Biochemist: The starting design is a 120-residue nanobody against a nucleoside phosphorylase domain-containing protein from a Gammaproteobacteria bacterium.

Target: MPQIRFVVALPSEAKPINHHFGLVRDNNALGFSLYRNRGMALVISGVGAERSGQATAWLRQQLPEPALWINAGIAGHAHLPVGQGLLASRITDKTSGRAWHTHLPAAPPCATGPLITCAEPETEYAESALYDMEAAGFFAAASAAAPVHRILCFKIVSDNPQSPVHGVNRELITRLMTAHLAVIERLAGSIGKPLPEAGA

Starting nanobody: EVQLVESGGGLVKPGGSLRLSCAASGFTFSSYIMAWFRQAPGKEREFVSAILRSGRTLYADSVKGRFTISRDNAKNSLYLQMNSLRAEDTAVYYCAASRGLIARFLVDYWGQGTLVTVSS

How does it sit, numbering each chain sequentially rather than by an antibody scheme?

Structural biologist: All structures and outcomes here are computed predictions, with no laboratory measurement. In CDR2, L52, R53 and S54 surround target E120, R56 forms a salt bridge with target E124, and L58 rests against target T123. CDR1's I33 meets target P121, while framework F47 and CDR3's I102 share target H166. Further along CDR3, F105 lies against target N169, R170 and I173, and L106 touches target L10. Each round modifies the best design so far, the template.

Biochemist: What does A103G/F105T, in CDR3, do in round 1?

Structural biologist: The modelled interface improves, and this becomes the template. G103, like the alanine, only grazes the target. T105 gives up target I173 but adds backbone-mediated hydrogen bonds with target R170. Binder L106 also moves from target L10 to V168, N169 and I173. Smaller residues may let the loop settle closer, though neither substitution can be credited alone.

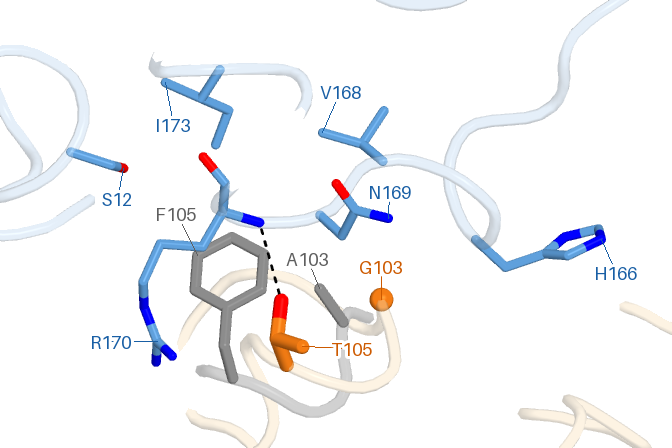
A103G/F105T near target H166, V168, N169, R170 and I173, with old side chains gray, new ones orange and target residues blue. In every panel, a dashed line is a polar contact in that particular model; the text goes by what most predictions agree on, which may be fewer bonds.

Biochemist: And I102F in round 2?

Structural biologist: Predicted binding is stronger, so F102 is kept. Isoleucine reaches only target H166, whereas phenylalanine also meets P121 and V165. The broad ring probably covers this largely nonpolar patch more fully.

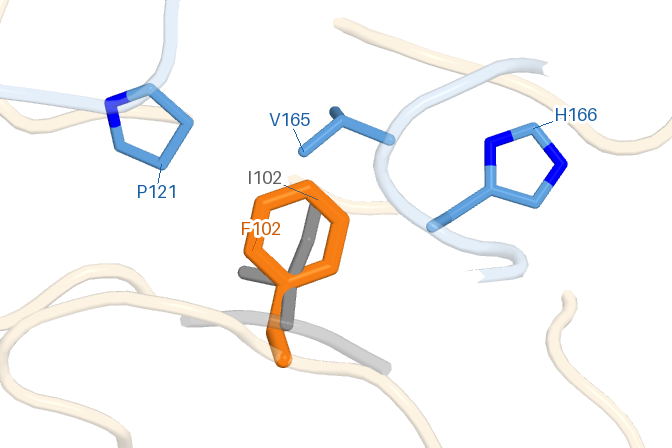
I102F beside target P121, V165 and H166.

Biochemist: Round 3 combines CDR2 and CDR3 substitutions, S54Y/R99Y. What happens?

Structural biologist: Predicted binding is about unchanged, and the template stays. Y54 leans on target E120 but loses serine's hydrogen bonds to it. Y99 removes a positive charge near target R51 and lies against that arginine and target V47. A loss and a gain may be cancelling.

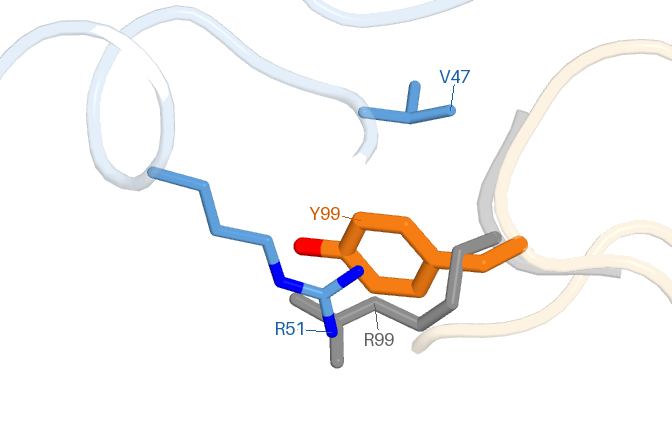
R99Y with target V47 and R51.

Biochemist: How does S54R/F102L fare in round 4?

Structural biologist: It is predicted to bind far more weakly. R54 trades serine's hydrogen bonds for a salt bridge with target E120, and L102 holds target H166 but loses P121 and V165. Binder L101 gains contact with target L10, and G103 a backbone hydrogen bond to target V168, but these do not compensate. Either substitution could be responsible.

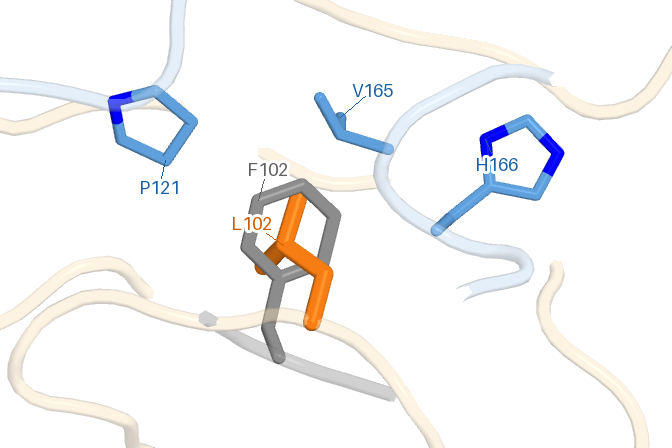
F102L next to target P121, V165 and H166.

Biochemist: What about S54G/G103Y in round 5?

Structural biologist: The modelled interface deteriorates sharply. The nanobody cannot be placed reliably, so there are no new contacts to interpret. Glycine removes the hydroxyl facing target E120, and tyrosine may be too bulky where G103 skims target H166 and V168, but both explanations are inferences.

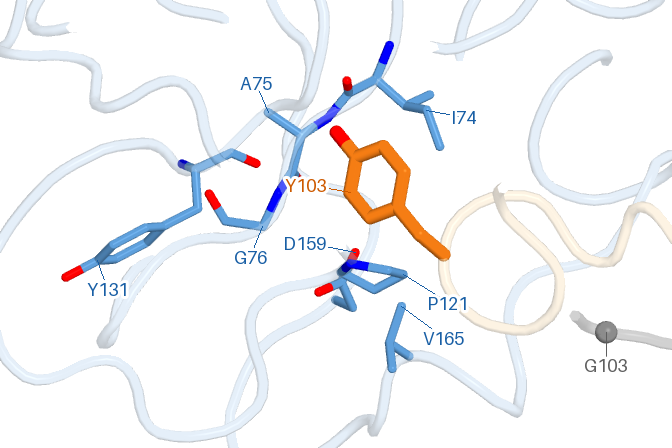
G103Y laid onto the template's pose, near target I74, P121, Y131 and V165.

Biochemist: Round 6 is T105L. What is the result?

Structural biologist: This is expected to be a much weaker binder, and its position on the target is uncertain. T105 hydrogen-bonds with target R170 through both backbone and side chain. Leucine is larger and has no hydroxyl, which plausibly disrupts that close polar fit.

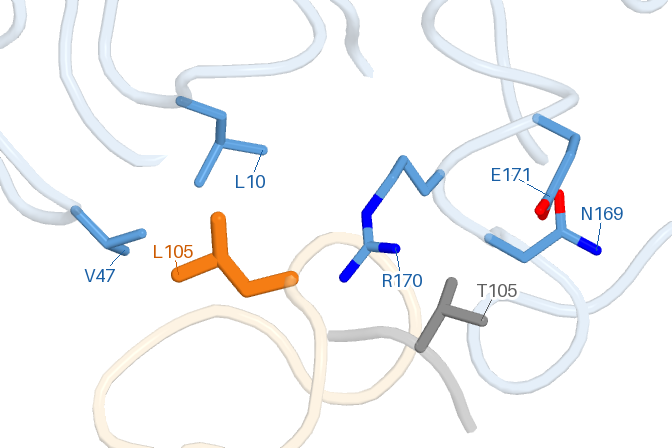
T105L superimposed on the template's pose, with target N169, R170 and E171.

Biochemist: And F102A in round 7?

Structural biologist: Predicted binding is far weaker, with no dependable binding mode. A methyl group could hardly span target P121, V165 and H166 as the ring does. Together with round 2, this suggests that F102 is an anchor.

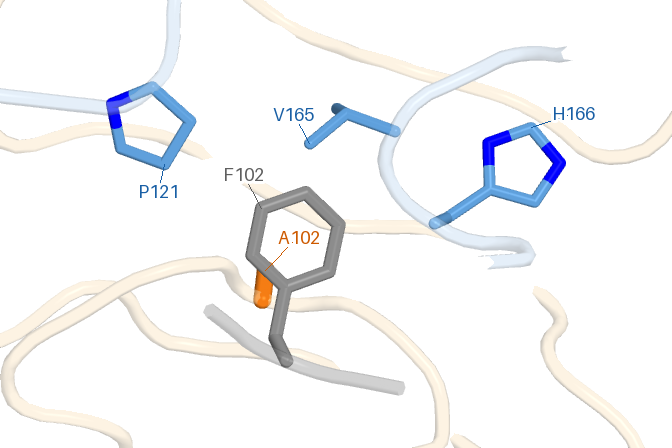
F102A placed in the template's pose, beside target P121, V165 and H166.

Biochemist: What comes of T105R in round 8?

Structural biologist: The variant is predicted to bind more weakly. R105 still touches target R170 and gains a salt bridge with target E171, but it loses threonine's hydrogen bonds and puts its positive charge beside that of R170. The new ion pair apparently cannot cover those costs.

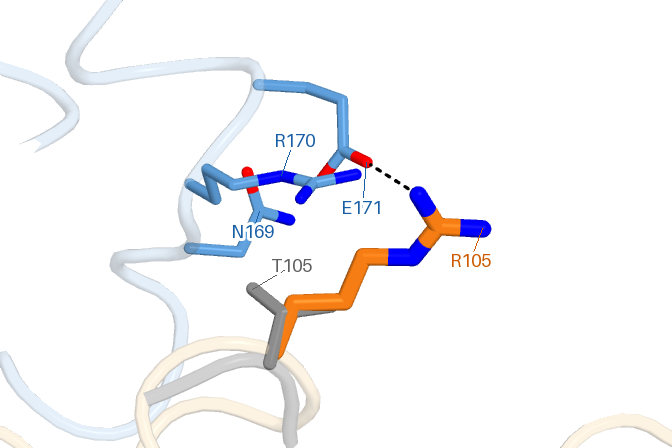
T105R alongside target N169, R170 and E171.

Biochemist: Round 9 changes the neighboring residue, L106N. How does that go?

Structural biologist: The modelled interface deteriorates greatly, leaving no trustworthy placement. In the template, L106 nestles among target V168, N169, R170 and I173. Asparagine is similar in size but polar, and likely a poor partner for the valine and isoleucine.

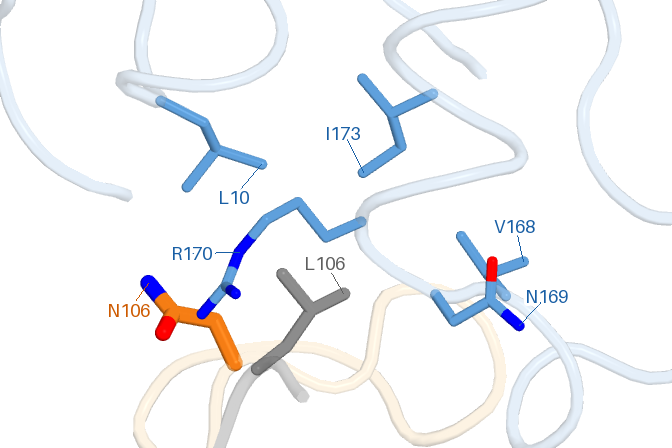
L106N overlaid on the template's pose, with target L10, V168, N169, R170 and I173.

Biochemist: What does F102A/T105F give in round 10?

Structural biologist: Much weaker predicted binding, and an unresolved position on the target. The pair removes both the ring against target P121, V165 and H166 and the hydroxyl facing target R170. F102A is already very damaging alone, so we learn only that restoring the original F105 does not rescue it.

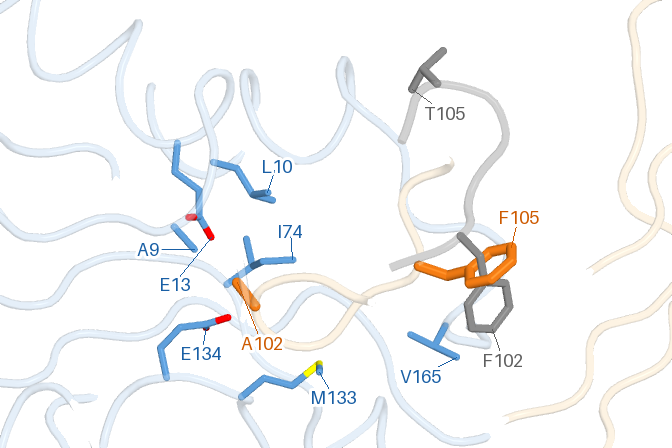
F102A/T105F laid onto the template's pose, near target L10, I74, M133 and V165.

Biochemist: And L106F in round 11?

Structural biologist: It is expected to be a far weaker binder. F106 keeps all of leucine's target partners and adds target L10, while binder T105 picks up target N169. These contacts do not explain the drop. The rigid ring may fit less comfortably than leucine, despite touching more residues.

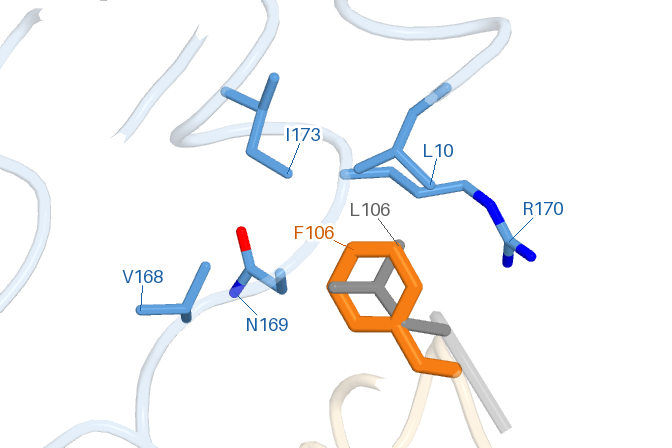
L106F among target L10, V168, N169, R170 and I173.

Biochemist: Round 12 brings R56K/R99Y. What happens?

Structural biologist: The design is predicted to bind more tightly, and both substitutions join the template. K56 preserves the salt bridge with target E124, though it loses the hydrogen bond that R56 makes to target T123. Y99 again replaces a like-charge encounter with packing against target V47 and R51. That relief is a plausible cause, but Y99 is never tested alone, and its pairing in round 3 is neutral.

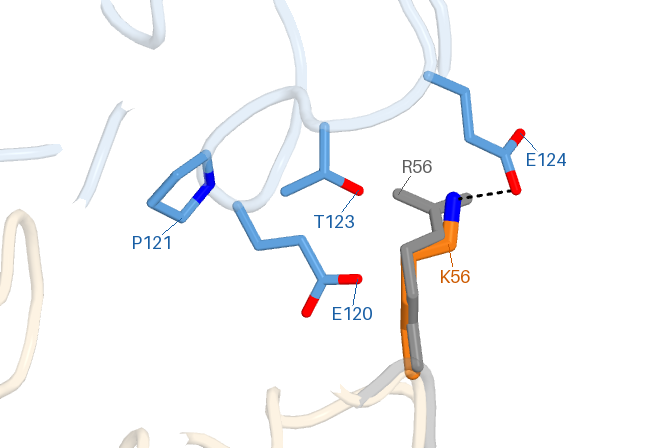
R56K with target E120, P121, T123 and E124.

Biochemist: How about L58V, in CDR2, for round 13?

Structural biologist: The modelled interface is about as good as before, so L58 stays. Valine touches target H166 where leucine touches target T123, and binder K56 now lies near the similarly charged target K94. The exchange seems to bring no net benefit.

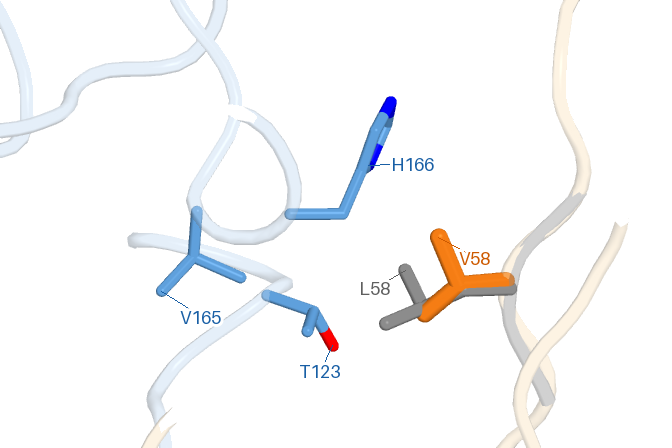
L58V near target T123, V165 and H166.

Biochemist: What follows from L101G/T105G in round 14?

Structural biologist: Predicted binding is much weaker. G101 loses leucine's contact with target P121. G105 only brushes target N169 and R170, lacking the hydrogen bonds that this template's T105 makes to target R170 and E171. The glycines may also loosen CDR3, and their effects cannot be separated.

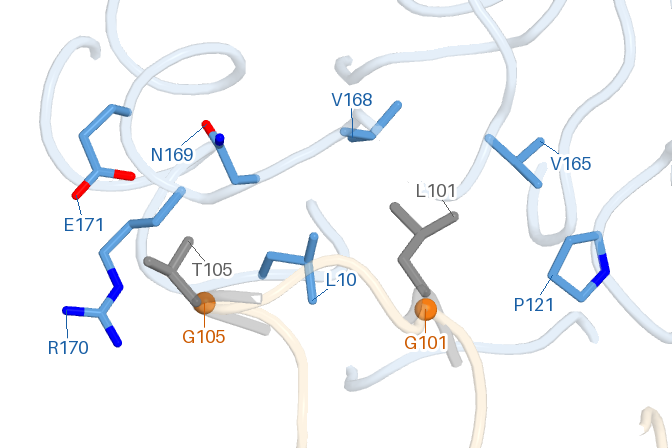
L101G/T105G with target P121, N169, R170 and E171.

Biochemist: And S31D, in CDR1, for round 15?

Structural biologist: Predicted binding is essentially the same, and the template is retained. Neither serine nor aspartate makes lasting contact with the target, so the added charge probably has little to act on.

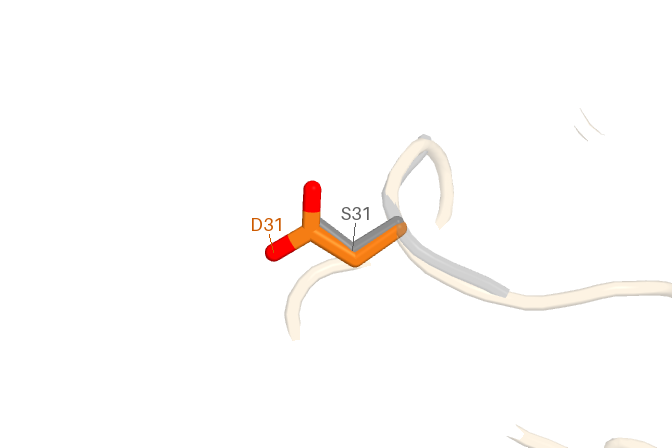
S31D, with no target residue close enough to draw.

Biochemist: Which design is best overall?

Structural biologist: The round 12 template, carrying R56K/R99Y/I102F/A103G/F105T. It is predicted to bind far more tightly than the starting design, and its interface is modelled with confidence.

Its sequence: EVQLVESGGGLVKPGGSLRLSCAASGFTFSSYIMAWFRQAPGKEREFVSAILRSGKTLYADSVKGRFTISRDNAKNSLYLQMNSLRAEDTAVYYCAASYGLFGRTLVDYWGQGTLVTVSS

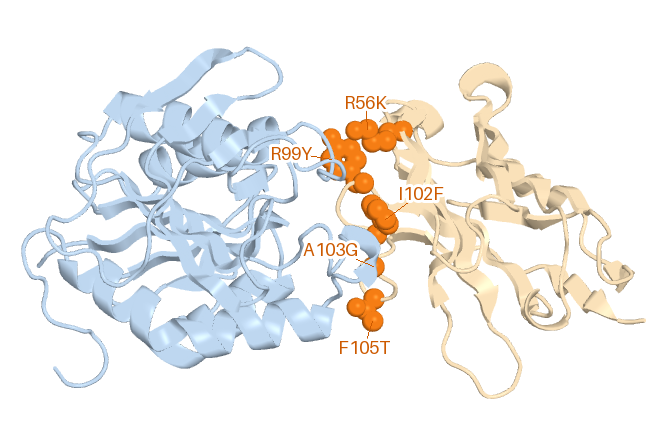
The whole final complex, with the target pale blue, the binder pale orange and side chains that differ from the start as orange spheres.

Biochemist: So what does this target want from a binder?

Structural biologist: The predictions favor a CDR3 with an aromatic ring at 102 against target P121, V165 and H166, a small hydrogen-bonding threonine at 105 beside target R170 and E171, and leucine at 106 against target V168 and I173. Single substitutions support each of these.

Paired substitutions more tentatively favor leucine at 101, glycine at 103, and tyrosine rather than arginine at 99, facing target R51. In CDR2, the favored design has serine at 54 hydrogen-bonding to target E120 and lysine at 56 pairing with target E124. Binder positions 31 and 58 tolerate the substitutions tried.

The predictions argue against shrinking binder residue 102, putting leucine or arginine at 105, placing polar asparagine or bulky phenylalanine at 106 and, less certainly, adding bulk at 103.